Nanobody design against bacterial queuine tRNA-ribosyltransferase

Target sequence: MYDTIEWTANLMPQGKIRYLMGVGTPEDLLEGIARGVDIFDYVMPTRNARNGTLFTHFGRVNVKSKRFALSDLPIDSACDCYACKHFSLGYINHLFRANEILFARLASIHNIAFYLDLMKCAREAIILGRFMAFKNERLNAMKGADL

Starting nanobody (VHH) sequence: QVQLVESGGGLVQAGGSLRLSCAVSGRTSRVAAVGWFRQAPGKEREFVAGIKWYYGTTYVADSAKGRFTISRDNAKNSVYLQMDSLKPEDTALYYCAAIGPYGGRNKDRESAYAYWGQGTQVTVSS

In silico complex, binder last:
Amino acid sequence: MYDTIEWTANLMPQGKIRYLMGVGTPEDLLEGIARGVDIFDYVMPTRNARNGTLFTHFGRVNVKSKRFALSDLPIDSACDCYACKHFSLGYINHLFRANEILFARLASIHNIAFYLDLMKCAREAIILGRFMAFKNERLNAMKGADL
Amino acid sequence: QVQLVESGGGLVQAGGSLRLSCAVSGRTSRVAAVGWFRQAPGKEREFVAGIKWYYGTTYVADSAKGRFTISRDNAKNSVYLQMDSLKPEDTALYYCAAIGPYGGRNKDRESAYAYWGQGTQVTVSS
């Protein structure tokens, strides 16, 4: 997929905004930026949140998993969003199991905050001439062995 | 493994300033936040200030507000504690610490921090 993205981006006229639809994971975002993609379709953060998949700086969390039922941990220790500040994974797991509408709101708040922070940091890294180092660091962190 | 090395401690007169540095090395991609703690003789170690690694949000204890500023330089993987208007009660061993992926929500608690430096002494004379 990423080689195809690069080939397609290279066929586009220079100086035009490059747009890629259907690419939405944090990994896809970083690899697309590396290959000159300017705009992405970002429907995946809220869809994944409603399905219980939460993106973190250290890997993905499936918040529906029973292993989180008694967890005091936030979704993401590196995140500063409302959900990570105020609620534990155990509480969010309970909201999911109880079919509470607040579950989808908190999960979506987190995933949107994660994507916005990733884009902000990527922009800063581009300005500083450090984007490739930044990309590799974040991809390695998101591969986290155990969450 | 995340490694933390403090520097910049020393002797200073009351009203003076010091800047502490914390060099963060190793698997820095596993760092969620960095904080400073201090321990005065005969007292428990207490939180001073912290910074979220990726977001840059800062937290400062009430005893240090208005006098201490925490900042970071991601290019150097370093965190700084600028201490102004120093008082004798600021005399302590200052530790740099880092929160990893499994840190709790309470960033002002020692238990949230998985990695610790050796400490640097700050002494404020009258």

The site on this bacterial queuine tRNA-ribosyltransferase centres on a loop that includes Ser77, Ala78, Cys79 and Asp80, with His57, Phe58 and several helices nearby. Numbering is sequential along each chain, with no antibody scheme applied. All structures and binding outcomes here are computer predictions, and none has been measured.

At the start, binder CDR1 rests Ala32 against target Phe58, Ser77 and Ala78. CDR2 gathers around target Asp80, with a salt bridge from Lys52 and hydrogen bonds from Thr57 and Tyr59. In CDR3, Gly100, Pro101 and Lys107 hydrogen-bond to target Ser77. Each round is built on, and compared with, the best design so far, which I call the template.

1. Gly103→Asp is predicted to impair binding. This CDR3 glycine just grazes target Leu73, Pro74 and Ser77, and with aspartate the nanobody cannot be placed reliably. The loop may need glycine's small size or backbone freedom here. The starting design remains the template.

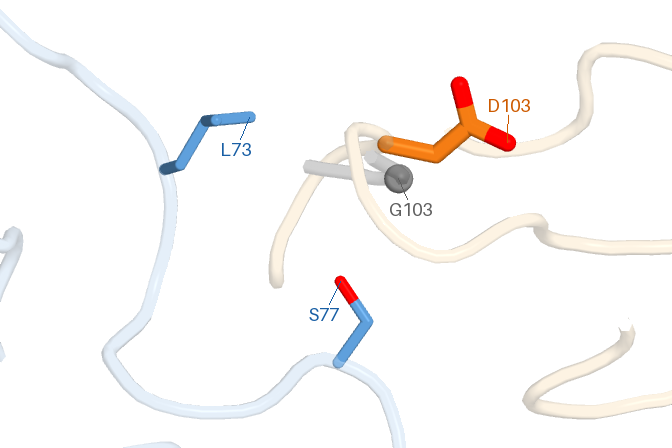
Gly103→Asp beside target Leu73 and Ser77, with the old side chain gray, the new one orange and target residues blue in this and the other close-ups. Each close-up shows one of several predicted models, with close polar atoms joined by dashes; the description keeps to bonds found in a majority of the models.

2. With Val31→Thr, predicted affinity is about the same. Either side chain only brushes target Phe58 from CDR1. The neighbouring binder Arg30 gains contacts with target Phe58 and Ala141, while binder Tyr59 loses its hydrogen bond to target Asp80, so the shifts may cancel. The template keeps valine.

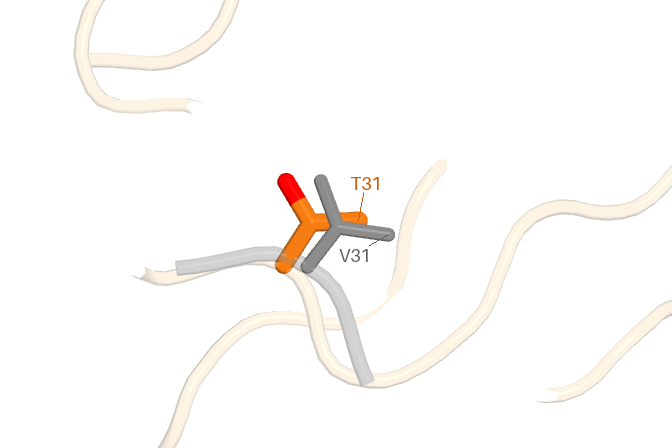
Val31→Thr, with no target residue close enough to draw.

3. Tyr102→Phe leaves predicted binding essentially unchanged. Without its hydroxyl, this CDR3 ring still lies against target Leu147 and also meets Leu73. Apparently neither the hydroxyl nor the added hydrophobic contact counts for much, and the replacement is not kept.

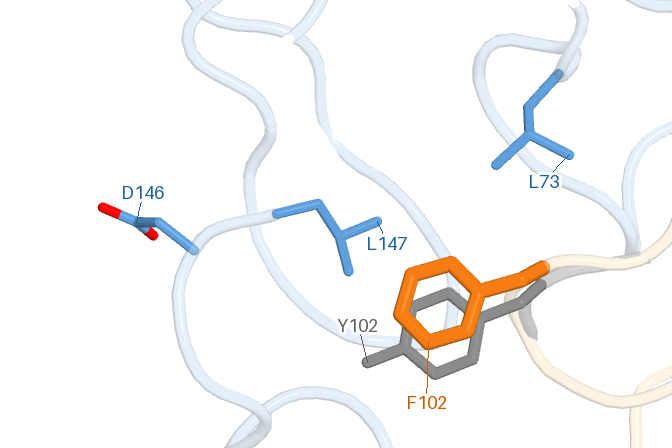
Tyr102→Phe near target Leu73, Asp146 and Leu147.

4. Tyr54→Glu is expected neither to help nor to hurt. The CDR2 tyrosine sits against target His57, Ala78 and Arg138. Glutamate instead touches target Phe134 and forms a salt bridge with Arg138, but comes close to the negative Asp117. Repulsion and lost ring packing plausibly offset the new attraction. Tyrosine stays.

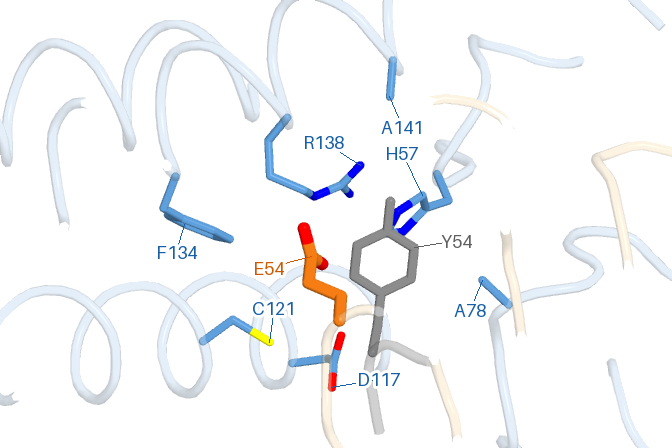
Tyr54→Glu among target residues including His57, Asp117, Phe134 and Arg138.

5. For Ser29→Arg + Pro101→Ile + Gly103→Phe + Gly104→Arg, predicted binding is much weaker. In the template, Ser29 touches target Ala141, and Pro101 lies on target Phe58 while its backbone bonds to Ser77. The variant has no dependable pose and is dropped. Added bulk in CDR3 could be the cause, but no replacement is isolated.

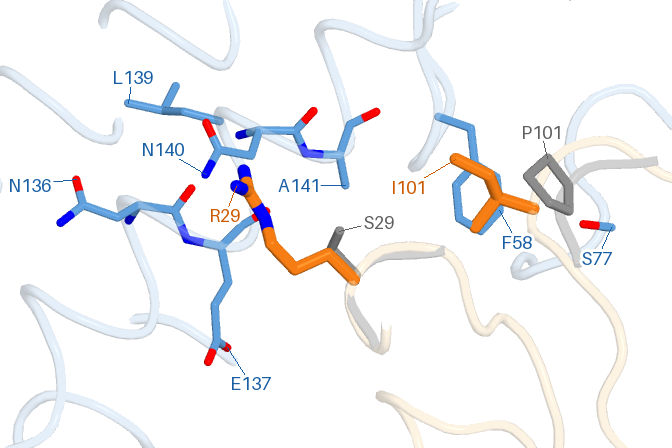
Ser29→Arg and Pro101→Ile laid onto the template's pose, near target Phe58, Ser77, Asn140 and Ala141.

6. Ser29→Gly + Tyr54→Glu + Tyr102→Phe + Gly103→Pro is expected to reduce affinity greatly. No convincing complex emerges, and the template stands. The replacements at binder positions 54 and 102 are each neutral alone, so suspicion falls on proline stiffening CDR3, on losing Ser29's contact with target Ala141, or on the combination.

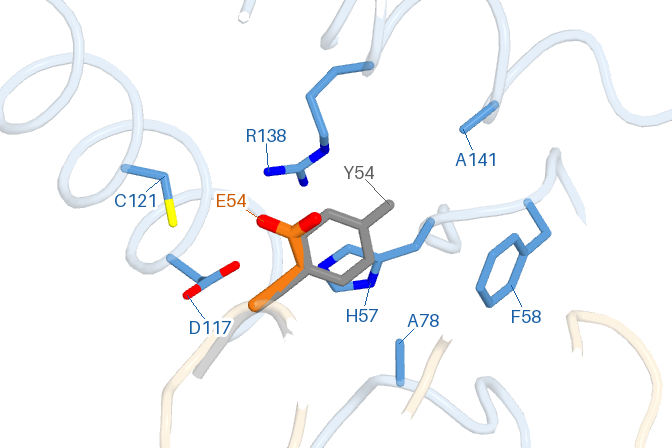
Tyr54→Glu laid onto the template's pose, near target His57, Asp117 and Arg138.

7. With Arg105→Tyr, predicted affinity decreases. The CDR3 arginine leans on target Pro74. Tyrosine keeps that contact, extends along target Lys85 to Ser88, and hydrogen-bonds to the backbone of Phe87 and Ser88. These richer contacts do not explain the result, a useful warning against judging a design by contacts alone. Arginine stays.

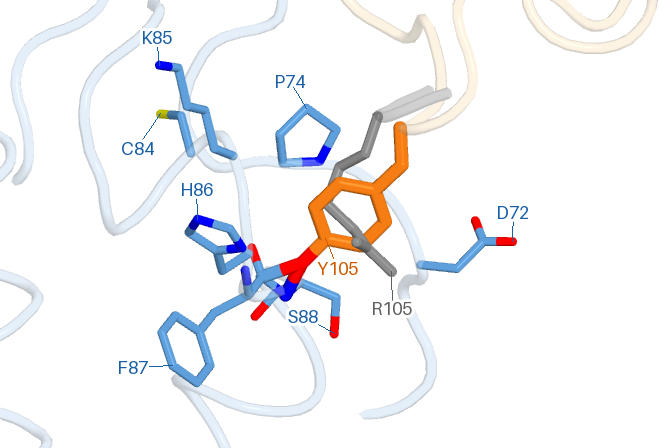
Arg105→Tyr beside target Pro74 and the stretch from Cys84 to Ser88.

8. Ser29→Ile + Arg30→Gly + Ala32→Tyr + Lys52→Met is expected to hurt badly. Methionine cannot reproduce Lys52's salt bridge to target Asp80 or its hydrogen bonds to the Ser77 and Cys79 backbone, and tyrosine may be too large for Ala32's niche. Both are inferences, since the variant's placement is uncertain. Nothing carries forward.

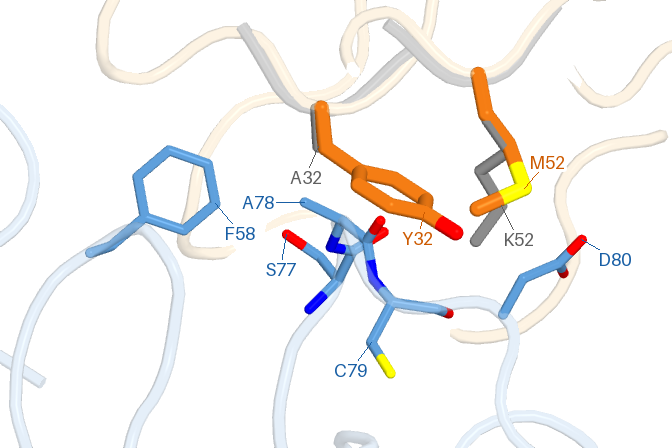
Ala32→Tyr and Lys52→Met laid onto the template's pose, by target Phe58 and Ser77 through Asp80.

9. Tyr55→Phe makes no real difference to predicted binding. Both rings rest against target Cys79, Asp80 and Asp117, which suggests that this CDR2 hydroxyl is dispensable. The template keeps tyrosine.

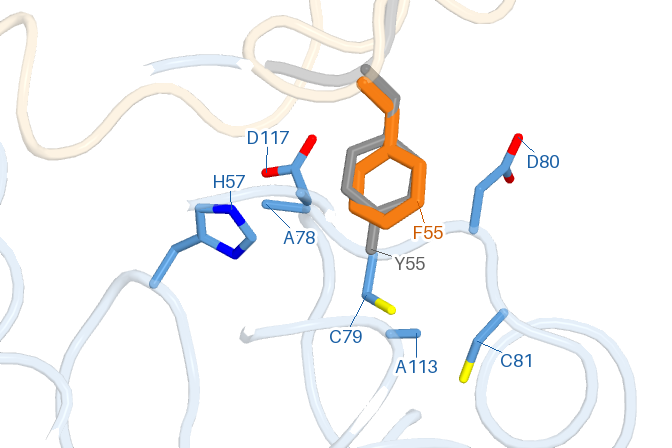
Tyr55→Phe with target residues including Cys79, Asp80 and Asp117.

10. Ser29→Ile + Arg30→Met + Ala32→Leu + Thr57→His is predicted to impair binding severely. The variant has no trustworthy pose and is set aside. Leucine may crowd target Phe58, Ser77 and Ala78 where alanine fits, and the Thr57 hydroxyl that bonds to target Asp80 is gone. Their separate effects are unknown.

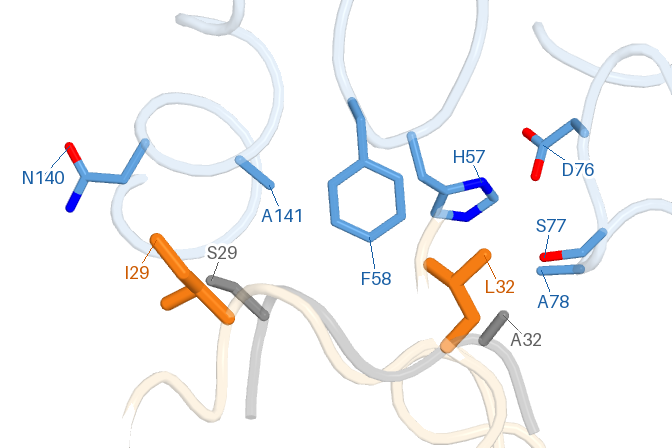
Ala32→Leu and Ser29→Ile near target Phe58, Ser77, Ala78 and Ala141.

11. With Ala32→Met + Tyr54→Asn + Gly104→Leu + Arg105→Asp, predicted affinity decreases sharply. The binder gains bulk at positions 32 and 104, loses the ring against target His57 and Arg138, and reverses a charge beside target Pro74. Any of these could contribute, but the complex is too uncertain to show new contacts. The template is unchanged.

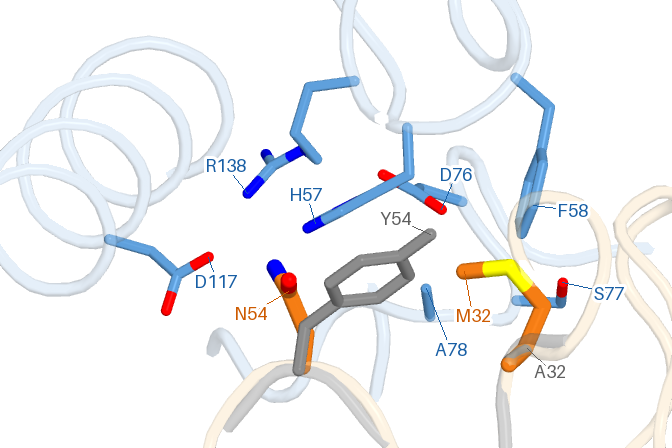
Tyr54→Asn and Ala32→Met laid onto the template's pose, near target His57, Phe58, Ala78 and Arg138.

12. Lys107→Arg is expected to enhance affinity. The CDR3 lysine hydrogen-bonds to the backbone of target Ser77. Arginine keeps that bond, reaches the Cys79 backbone and forms a salt bridge with Asp80. Its broad guanidinium group seems well suited to a loop offering carbonyls beside a carboxylate, enough to outweigh binder Pro101 losing its bond to target Ser77. This design becomes the template.

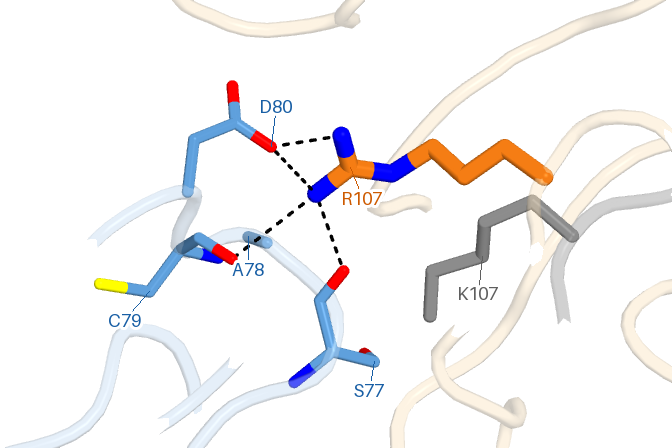
Lys107→Arg facing target Ser77, Ala78, Cys79 and Asp80.

13. For Arg30→Tyr + Tyr54→Phe + Arg105→Gln + Arg107→Asn, predicted binding is far weaker. The short, neutral Asn107 makes no lasting contact, giving up arginine's hold on target Ser77, Cys79 and Asp80. Gln105 bonds to the target's Cys79 backbone but loses the contacts Arg105 now makes with Asp72, Lys85 and His86. Binder Tyr30 and Phe54 both find packing partners, so the CDR3 losses are the likelier cause. The set is discarded.

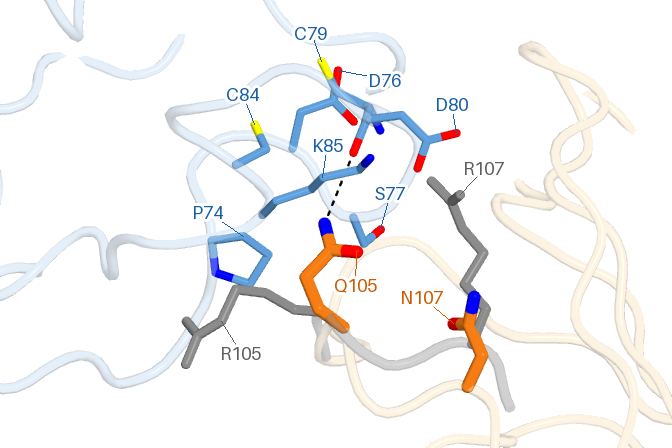
Arg105→Gln and Arg107→Asn near target Pro74, Ser77, Cys79, Asp80 and Lys85.

14. Ser29→Gly + Arg30→Asn + Gly103→Lys + Arg105→Tyr is expected to reduce affinity by a wide margin. No clear binding geometry results. Tyrosine at binder position 105 is unfavorable alone in round 7, as is a side chain at 103 in round 1, so both plausibly contribute. The template holds.

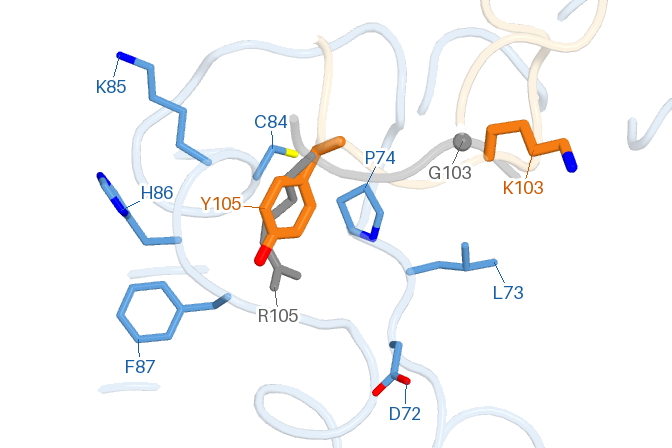
Arg105→Tyr and Gly103→Lys near target Asp72, Leu73, Pro74 and Lys85.

15. Asn106→Tyr is expected to hurt. Neither residue keeps in touch with the target, so the effect is probably indirect, through the shape of CDR3. Binder Arg105 gains a salt bridge to target Asp72 but leaves Cys84 and Lys85. Binder Pro101 regains its bond to target Ser77, while Lys52 loses one to the target's Ala78 backbone. Asparagine stays.

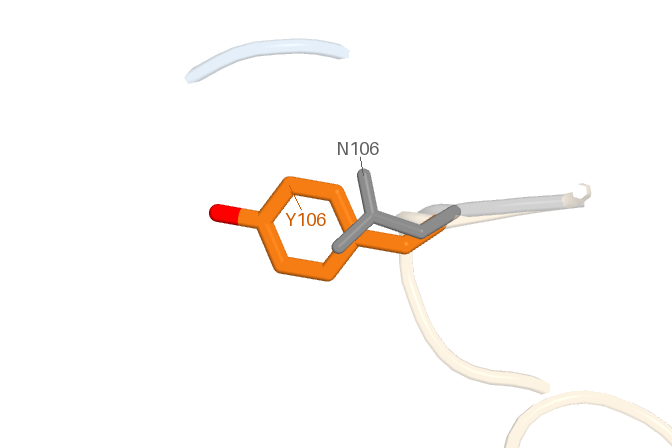
Asn106→Tyr, with no target residue near enough to be shown.

16. With Ser29→Leu + Ala32→Val + Tyr54→Met + Tyr102→Arg, predicted binding is weaker. Val32 preserves alanine's contacts, and Leu29 shifts from target Ala141 to Glu137 and Asn140. Met54 keeps target His57 but loses Arg138, while Arg102 gives up tyrosine's packing with target Leu73 and Leu147 and its bond to the Asp146 backbone. Those losses may explain the decline, and the set is not kept.

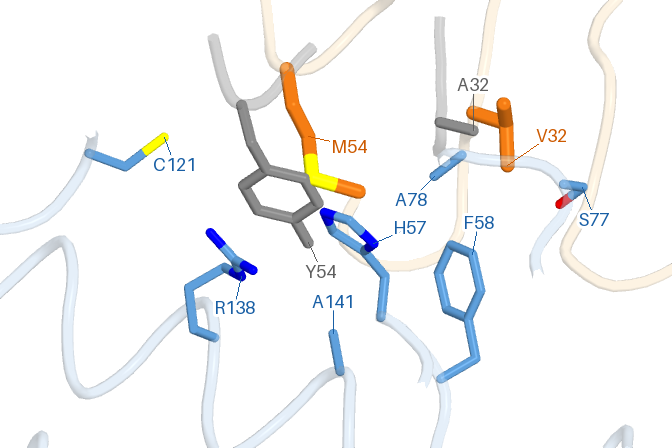
Ala32→Val and Tyr54→Met near target His57, Phe58, Ala78 and Arg138.

17. Val31→Thr, now on the Arg107 template, leaves predicted affinity about level. The side chain still only skims target Phe58. Binder Arg30 again picks up target Phe58 and Ala141, this time as Lys52 loses its bond to the target's Ala78 backbone. It looks like another even trade, and the template stays as it is.

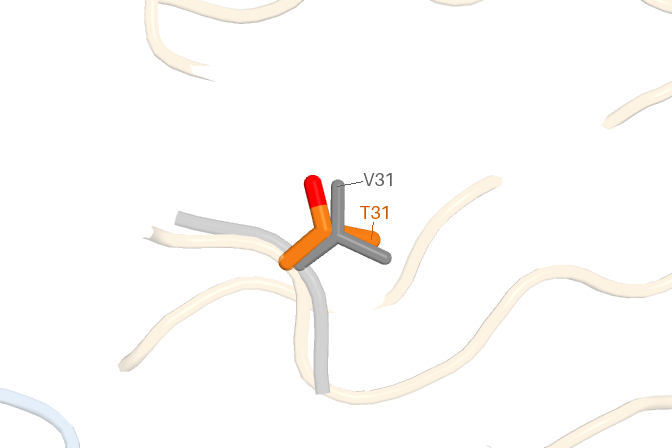
Val31→Thr on the Arg107 template, with no target residue in drawing range.

18. Val31→Thr + Tyr54→Phe + Tyr55→Ser + Tyr102→Glu is predicted to improve binding. Phe54 keeps target His57 and Arg138 and adds Phe58, Glu137 and Ala141. Ser55 gives up the hold Tyr55 has on target Lys120 and Cys121 in this template, Glu102 retains only target Leu73, and Thr31 stays peripheral. Target Glu137 gains a hydrogen bond from binder Trp53 and a salt bridge from framework Arg72. Trimming positions 54 and 55 may let CDR2 settle against that helix, though no single replacement can be credited. All four carry forward.

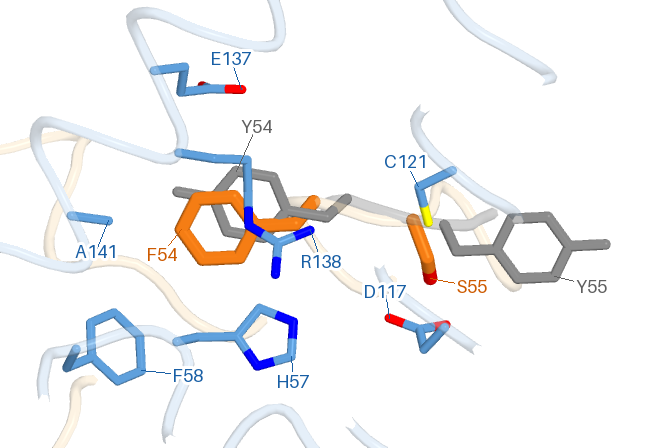
Tyr54→Phe and Tyr55→Ser among target His57, Phe58, Cys121, Glu137, Arg138 and Ala141.

The best design overall comes from round 18 and carries Val31→Thr + Tyr54→Phe + Tyr55→Ser + Tyr102→Glu + Lys107→Arg. Its predicted binding is much stronger than the starting nanobody's, and its interface is modelled with confidence.

Final sequence: QVQLVESGGGLVQAGGSLRLSCAVSGRTSRTAAVGWFRQAPGKEREFVAGIKWFSGTTYVADSAKGRFTISRDNAKNSVYLQMDSLKPEDTALYYCAAIGPEGGRNRDRESAYAYWGQGTQVTVSS

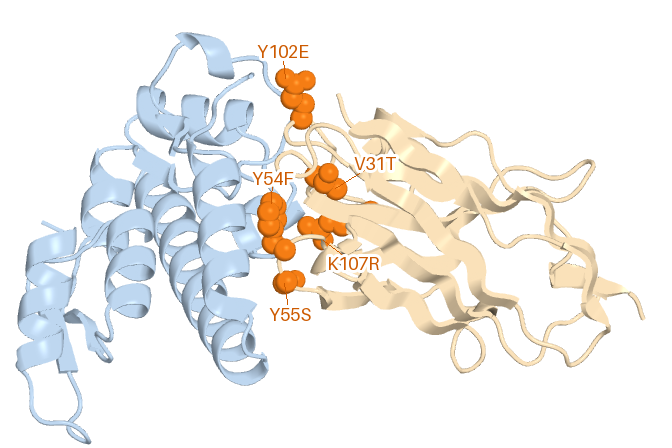
The whole final complex, with the target pale blue, the binder pale orange and side chains that differ from the start as orange spheres.

So what does this target want? The predictions favor positive charge and hydrogen-bond donors facing its loop from Ser77 to Asp80. Binder Lys52 and Arg107 both pair with Asp80 and bond to that loop's backbone, and arginine at 107 is the only replacement predicted to help on its own. The backbone of binder Gly100 and Pro101 holds target Ser77, while Arg105 reaches target Cys84, Lys85 and Phe87.

Beside this polar anchor, the predictions favor a small residue at binder position 32, against target Phe58. They also favor phenylalanine at 54 with serine at 55, at least within the round 18 combination, where binder Trp53 and Arg72 engage target Glu137. Binder positions 31, 55 and 102 accept conservative replacements with little predicted effect.

The predictions argue against replacing binder Gly103 or putting a large side chain at 32: every such variant lacks a reliable pose, although most carry other replacements too. They also disfavor tyrosine at binder positions 105 and 106, and the combinations that remove the positive charge at 52 or 107.